# Interface substitutions in an antibody Fv against a Nocardia YbaB/EbfC protein

The starting design is an antibody Fv modelled against the strands and adjoining loops of a YbaB/EbfC DNA-binding family protein from Nocardia. All structures and outcomes here are computed predictions, not measurements.

Target sequence: MVVDGVPVTVMIERPEVDRAGIAWRCRLRVVRGNGRLEQSQVVGGSAGAVLQQALDLAGERLGVSEEVLLGGADVGGILG

Starting design: VH: QVQLQESGPGLVKPSETLSLTCTVSGFSVSEDDWHWVRQAPGKGLEWLGVITKFGFKSYNTPFTSRLTISVDTSKNQFSLKLSSVTAADTAVYYCARDGFNETLHWGQGTLVTVSS VL: EIVLTQSPDFQSVTPKEKVTITCRASQSINNLLHWYQQKPDQSPKLLIKHASTLESGIPSRFSGSGSGTDFTLTINSLEAEDAATYYCQQDFEYPYTFGQGTKLEIK

Computed backbone of the complex, before any changes:
Amino acid sequence: MVVDGVPVTVMIERPEVDRAGIAWRCRLRVVRGNGRLEQSQVVGGSAGAVLQQALDLAGERLGVSEEVLLGGADVGGILG
Amino acid sequence: QVQLQESGPGLVKPSETLSLTCTVSGFSVSEDDWHWVRQAPGKGLEWLGVITKFGFKSYNTPFTSRLTISVDTSKNQFSLKLSSVTAADTAVYYCARDGFNETLHWGQGTLVTVSS
Amino acid sequence: EIVLTQSPDFQSVTPKEKVTITCRASQSINNLLHWYQQKPDQSPKLLIKHASTLESGIPSRFSGSGSGTDFTLTINSLEAEDAATYYCQQDFEYPYTFGQGTKLEIK
């Protein structure tokens, strides 16, 4: 997708649960047009919860709505 | 099973480039993310940067103009170059492996001294 | 950048006493906070991962608690071998950051 005239790649990695089956984690990776990597991770009680949190974080980081992220974004990863 | 071994010169002259290599055993360097961390004598730990399995990089802000992290898949190694060093760059340098949903796995560290 | 502030910087402690070290994050990092122990001339050793999970092989006198911004490492009955510097570290986002360290000494 393009933000402020700059191509941006958004990758939301597949959520994974710990061995105890309790904590789900999901990495959000954003690569800006200069190749700079930004990474965060989110934690929640289900795969759906962490995917939504990752989307919310991506929207905050890029200054765009979830609709923009899903409707026209080049999202590298798995969305639930 | 996975082992990380830092190597490189222990002494570097001011204004020159510090160059270190981390040799990875028991795992492919192309499959995970790889970090460098340092600690000046008597000081705290400082994260330097990362190179991902896809070749994307993130460097800590003070180092963005001087730091290069790279991977050599044929030797199963990743490396650090820090240009224009001063005495402030004297530290123990650690390489580390980052697998998703795990904490960092650290090497044993190597001391690099910057001195005339 | 997420700043981790530890307290205290230094503490001299009598054996068998309870020790509490705190780490405060400048923003919420969920439970993505880890505790390391470092003795002179050694690599940092992981004690607690994800705020409260004890790493395999670490004595049960060590425990961790907290989430969000306020985290605590507790040593319930200090032993002489616990004299070391302790660091918190976050991996919520890049750059990974460390607390400034807490040095524990035995009286």

Binder residues carry the prefix HC (heavy chain) or LC (light chain), and unprefixed residues belong to the target. Numbering is sequential along each chain.

LC F92 and LC Y94 form backbone hydrogen bonds with the strand carrying Q41 and Q39, and HC K57 does the same with L37. HC F56 covers a hydrophobic patch, while HC D33, HC D98 and LC H50 face an arginine cluster of R25, R27 and R29. This design is the first reference, and each variant is built on and compared with the reference current at the time.

## The arginine cluster and the Q39–Q41 strand

Design 1 combines HC D33->N and LC Y94->P. The aspartate forms salt bridges with R27 and R29, and the tyrosine lies against L37 and Q39. If both substitutions are introduced, binding is predicted to weaken. No reliable pose emerges. Asparagine lacks the charge and proline lacks a backbone NH for strand pairing, so either could be responsible.

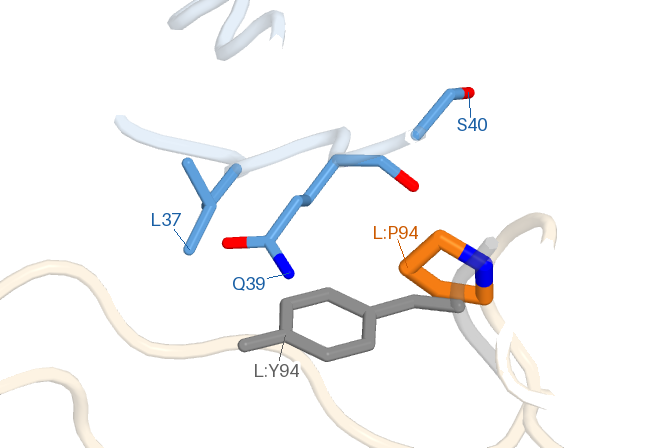
LC Y94->P, laid onto the reference pose near L37, Q39 and S40, with the old side chain gray, the new one orange and target residues blue. Only one of the repeated predictions is pictured each time, with dashes for its possible hydrogen bonds; the text follows the consensus of the predictions, so the two can differ.

Design 2 makes HC N101->D and LC F92->W, replacing a hydrogen-bond partner of R25 and a ring resting on Q41. For this pair, the model expects binding to fall. The binder cannot be placed with confidence, so contacts offer no explanation.

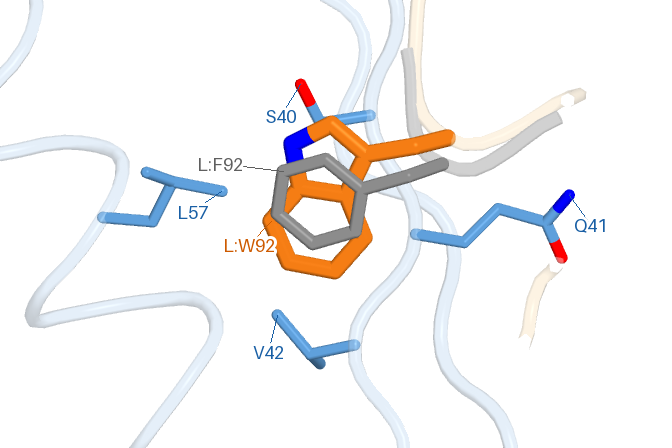
LC F92->W beside S40, Q41, V42 and L57.

Design 3 carries LC D91->Q, at a residue with a backbone hydrogen bond to Q41. The substitution likely makes the binder neither tighter nor looser. The bond persists, plausibly because it does not need the aspartate side chain, although the salt bridge from HC D98 to R27 is lost.

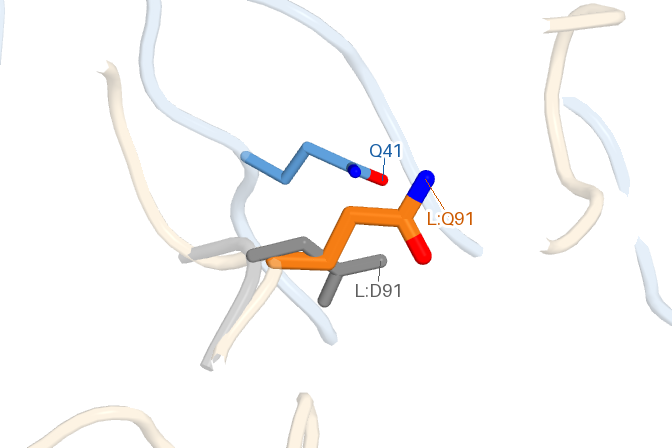
LC D91->Q beside Q41.

Design 4 joins HC F56->Y, at the ring covering M11, V31 and L37, to LC D91->G, at the backbone link to Q41. Following these substitutions, predicted binding is reduced. The pose is uncertain. A hydroxyl may suit the hydrophobic patch poorly, or glycine may loosen CDR-L3.

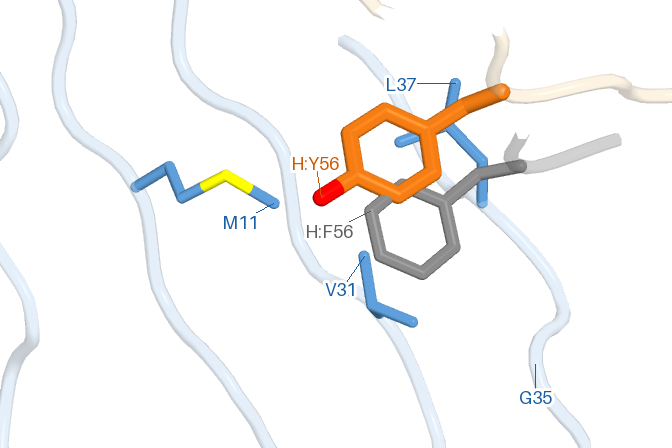
HC F56->Y among M11, V31, G35 and L37.

Design 5 introduces LC H50->E and LC F92->T. The histidine touches and hydrogen-bonds to R25, and the phenylalanine rests on Q41. With both in place, binding is expected to stay about the same. Glutamate forms a salt bridge with R25, while threonine keeps the backbone bond to Q41 but loses the packing. LC K49 also approaches the like-charged R19, so gains and losses may cancel.

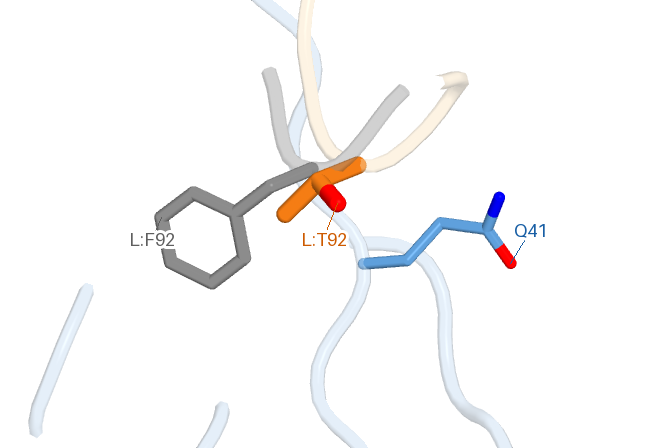
LC F92->T beside Q41.

Design 6 pairs HC F54->R, at a residue with no stable target contact, with LC F92->I, again over Q41. The model expects binding to rise sharply, and this design becomes the reference. The arginine lies against M11, and isoleucine retains both the backbone bond and the packing at Q41. Added surface contact or a strand-favoring branched residue could each help, but their shares cannot be separated.

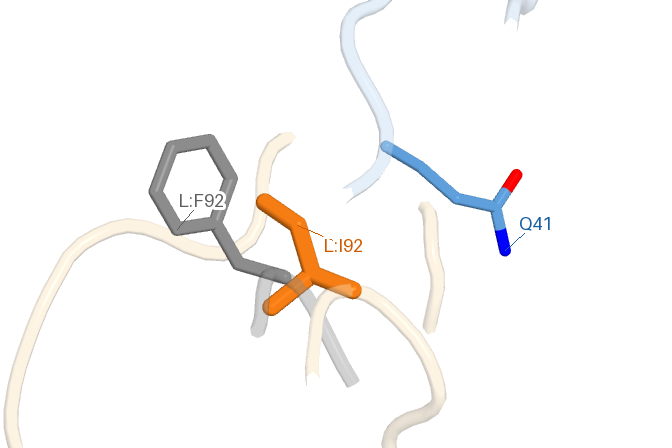
LC F92->I beside Q41.

## The loop around E16

Design 7 makes LC T53->N at a CDR-L2 position without a steady partner on the target. It likely leaves the binder no tighter or looser than the reference. Asparagine finds no partner either, which probably explains the indifference.

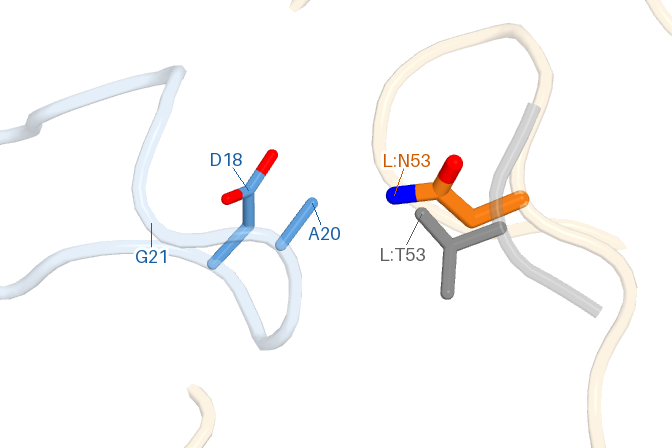
LC T53->N with D18, A20 and G21.

Design 8 carries HC F100->Y, where the ring only grazes E16 in the current reference. Following the substitution, computed binding is essentially unaltered. Tyrosine settles more fully against E16, apparently for little net benefit.

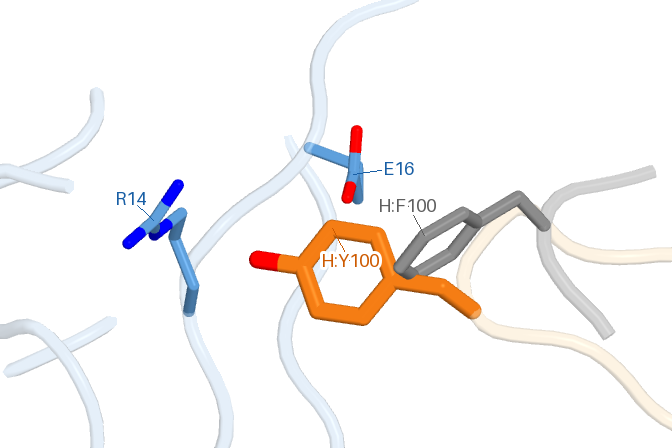
HC F100->Y near R14 and E16.

## The Q41 surface and the hydrophobic patch

Design 9 introduces LC L32->V, shortening a side chain that touches Q41 and V43. With valine there, binding is predicted to improve, and the substitution is carried into the new reference. Valine keeps only the Q41 contact, but LC N31 gains a hydrogen bond to R25 and HC N101 gains one to the V17 backbone. The smaller residue may let neighboring loops seat more closely.

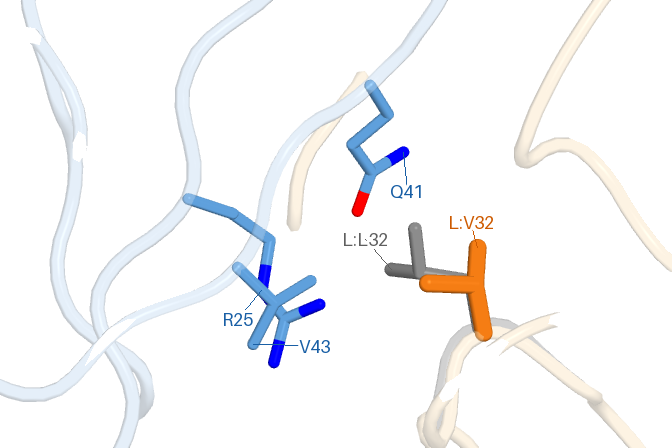
LC L32->V among R25, Q41 and V43.

Design 10 combines LC N30->S, at a contact with V43, and LC Y94->V, at the ring over L37 and Q39. For this pair, the model expects binding to hold. Serine still touches V43, and valine keeps the packing and backbone bond at Q39, though both it and HC F56 lose L37. The preserved strand pairing may matter more than the ring.

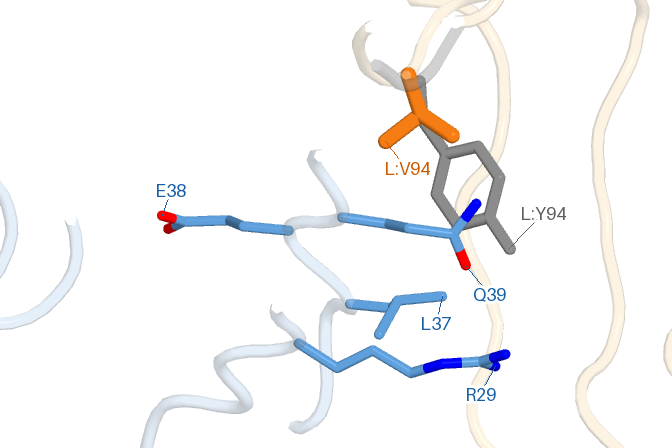
LC Y94->V near R29, L37, E38 and Q39.

Design 11 makes LC V32->N and LC I92->Y, replacing two aliphatic residues that lie against Q41. Together they likely make a looser binder. Both new residues still touch Q41 and the asparagine adds a hydrogen bond to it, so the contacts do not readily explain the decline. Burying a polar amide or accommodating a larger ring may carry a cost.

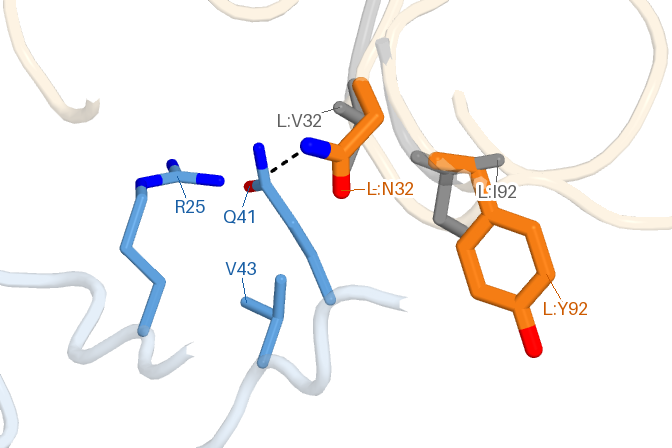
LC V32->N and LC I92->Y around R25, Q41 and V43.

Design 12 pairs HC F56->M, over M11, V31 and L37, with LC Y94->L, over L37 and Q39. Following these substitutions, predicted binding is enhanced, and both pass into the new reference. The packing partners and the backbone bond to Q39 remain, while the tyrosine's additional hydrogen bond goes and LC H50 regains its bond to R25. Flexible nonpolar side chains may fit around L37 better than rings do, though neither substitution is tested alone.

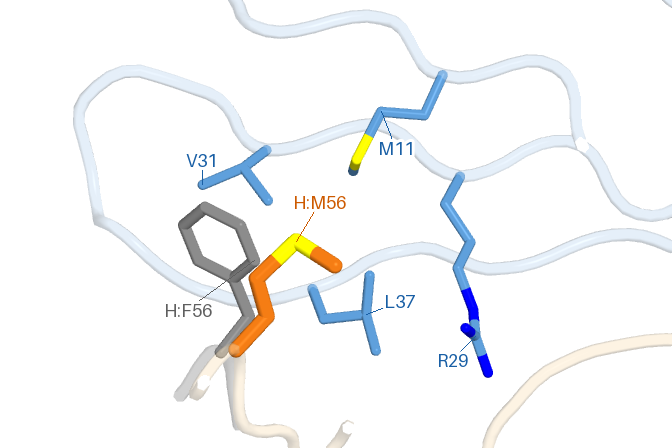
HC F56->M among M11, R29, V31 and L37.

## The CDR-H3 contact and surrounding arginines

Design 13 introduces HC F100->T and LC E93->D. In this reference the phenylalanine nestles among E16, R25, C26, R27 and Q41, whereas the glutamate only brushes Q39 and S40. If both are replaced, binding is expected to weaken. Threonine hydrogen-bonds to E13 and aspartate to S40, but the ring's packing disappears, along with bonds from neighboring residues to V17, R25 and R27. The new polar contacts seem too little to compensate.

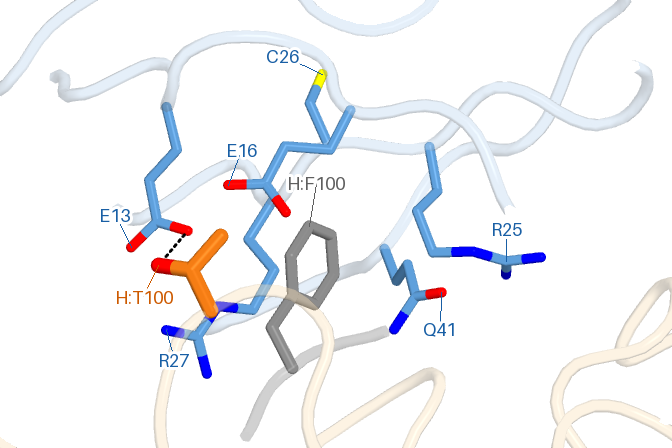
HC F100->T with E13, E16, R25, C26, R27 and Q41.

Design 14 carries LC S56->R and LC Y96->F. The serine scarcely reaches R19, and the tyrosine hydrogen-bonds to R27 and Q39. The model expects binding to hold. Those hydrogen bonds vanish and the new arginine sits near the like-charged R19. New contacts from HC T52 to R29 and from LC D91 to Q41 may offset these costs.

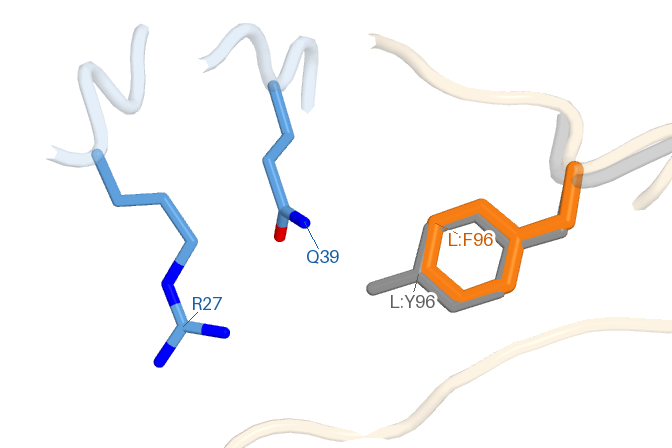
LC Y96->F beside R27 and Q39.

Design 15 combines HC F100->Y, at the ring lodged between E16 and the R25–R27 strand, with LC I92->D, at a residue resting on Q41. The pair likely makes a far looser binder. Aspartate keeps only the backbone bond, tyrosine merely skims E16, V17 and R25, and HC N101 and LC N31 lose their hydrogen bonds to the target. The same tyrosine is neutral in design 8, which casts suspicion on the aspartate. However, the ring it replaces is much less engaged there, so both may contribute.

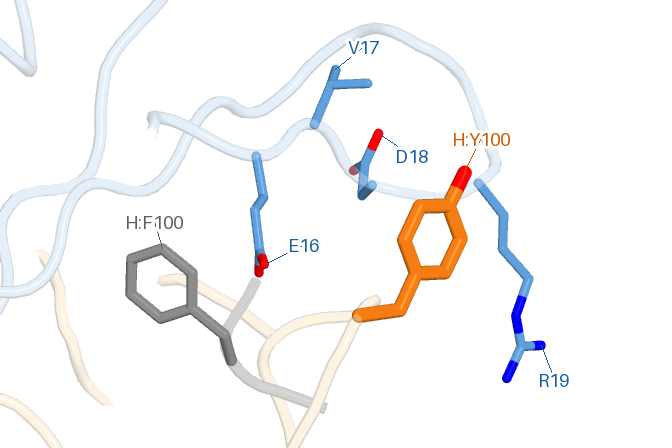
HC F100->Y near E16, V17, D18 and R19, with the reference binder laid onto the new pose.

Design 16 makes HC S58->D at a residue touching L37. Following the substitution, modelled binding is about the same. Aspartate keeps that contact and adds a salt bridge to R36, while LC H50 loses its bond to R25. A charge pair on this loop may barely repay the cost of displacing water.

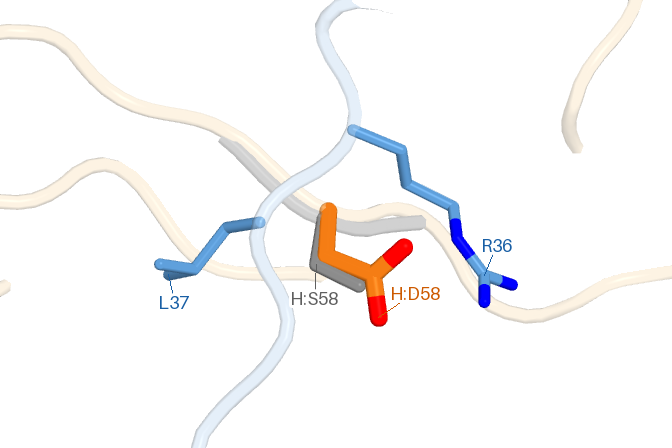
HC S58->D beside R36 and L37.

Design 17 introduces HC F100->S alone, removing the ring that contacts E16, R25, C26, R27 and Q41. With serine there, binding is predicted to weaken. Serine hydrogen-bonds to E13, as threonine does in design 13, and HC N101 and LC H50 lose their hydrogen bonds to the target. The ring therefore appears both to supply packing and to steady its polar neighbors.

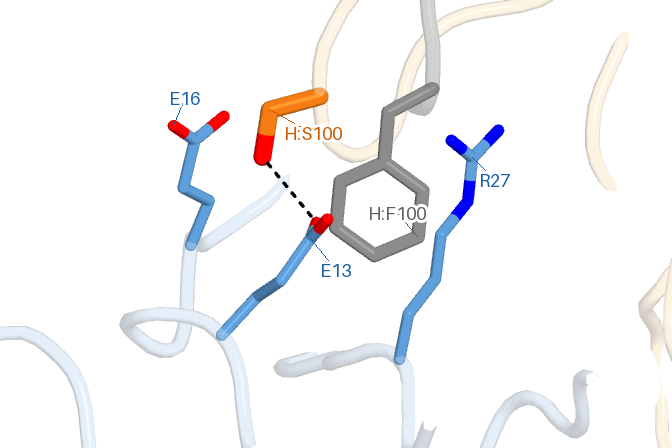
HC F100->S near E13, E16 and R27, with the reference binder laid onto the new pose.

Design 18 joins HC S58->D, next to L37, with LC N31->D, at a hydrogen-bond partner of R25. For this pair, the model expects binding to hold. The aspartates form salt bridges with R36 and R25, but HC N101 and LC H50 give up their bonds to R25. That arginine seems to exchange partners without a net gain.

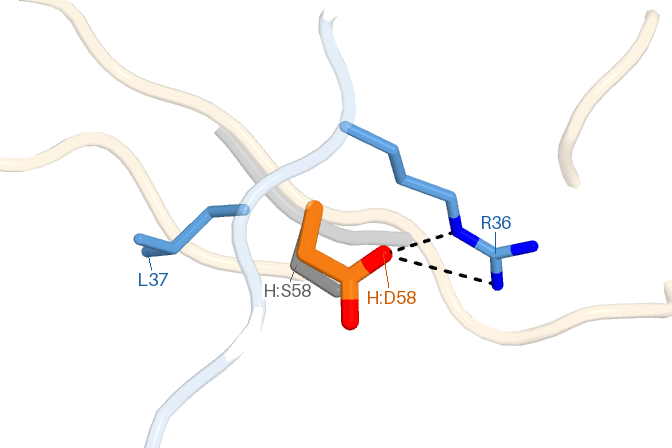
HC S58->D with R36 and L37.

## The interface as a whole

Design 12 ranks best overall, with a confidently modelled interface and predicted binding far better than that of the start. It carries HC F54->R, HC F56->M, LC L32->V, LC F92->I and LC Y94->L.

Final design: VH: QVQLQESGPGLVKPSETLSLTCTVSGFSVSEDDWHWVRQAPGKGLEWLGVITKRGMKSYNTPFTSRLTISVDTSKNQFSLKLSSVTAADTAVYYCARDGFNETLHWGQGTLVTVSS VL: EIVLTQSPDFQSVTPKEKVTITCRASQSINNVLHWYQQKPDQSPKLLIKHASTLESGIPSRFSGSGSGTDFTLTINSLEAEDAATYYCQQDIELPYTFGQGTKLEIK

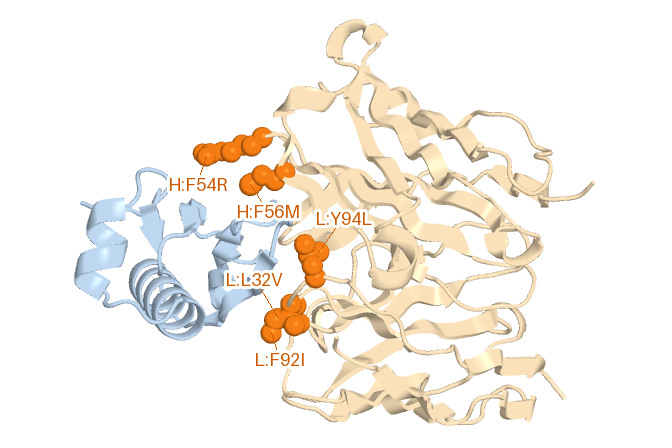
The final complex, with the target pale blue, the binder pale orange and the side chains that differ from the start as orange spheres.

The predictions favor a binder that pairs its backbone with L37, Q39 and Q41, through HC K57, LC L94 and LC I92, and covers that surface with modestly sized nonpolar side chains. Valine at LC 32 is the only gain shown in isolation. Leucine at LC 94 is favored together with methionine at HC 56, over the patch of M11, V31 and L37. Isoleucine at LC 92 is favored together with arginine at HC 54, which touches M11 and, in the final model, forms a salt bridge with D74.

At the arginine cluster, the favored arrangement keeps acidic residues at HC 33 and HC 98, phenylalanine at HC 100, and hydrogen-bond partners for R25 at HC 101, LC 31 and LC 50. Extra salt bridges to R25 or R36 bring no predicted gain. The predictions argue most directly against a small polar residue at HC 100. On the less certain evidence of paired substitutions, they also discourage neutralizing HC D33 or placing asparagine at LC 32, glycine at LC 91, aspartate or a bulky ring at LC 92, or proline at LC 94.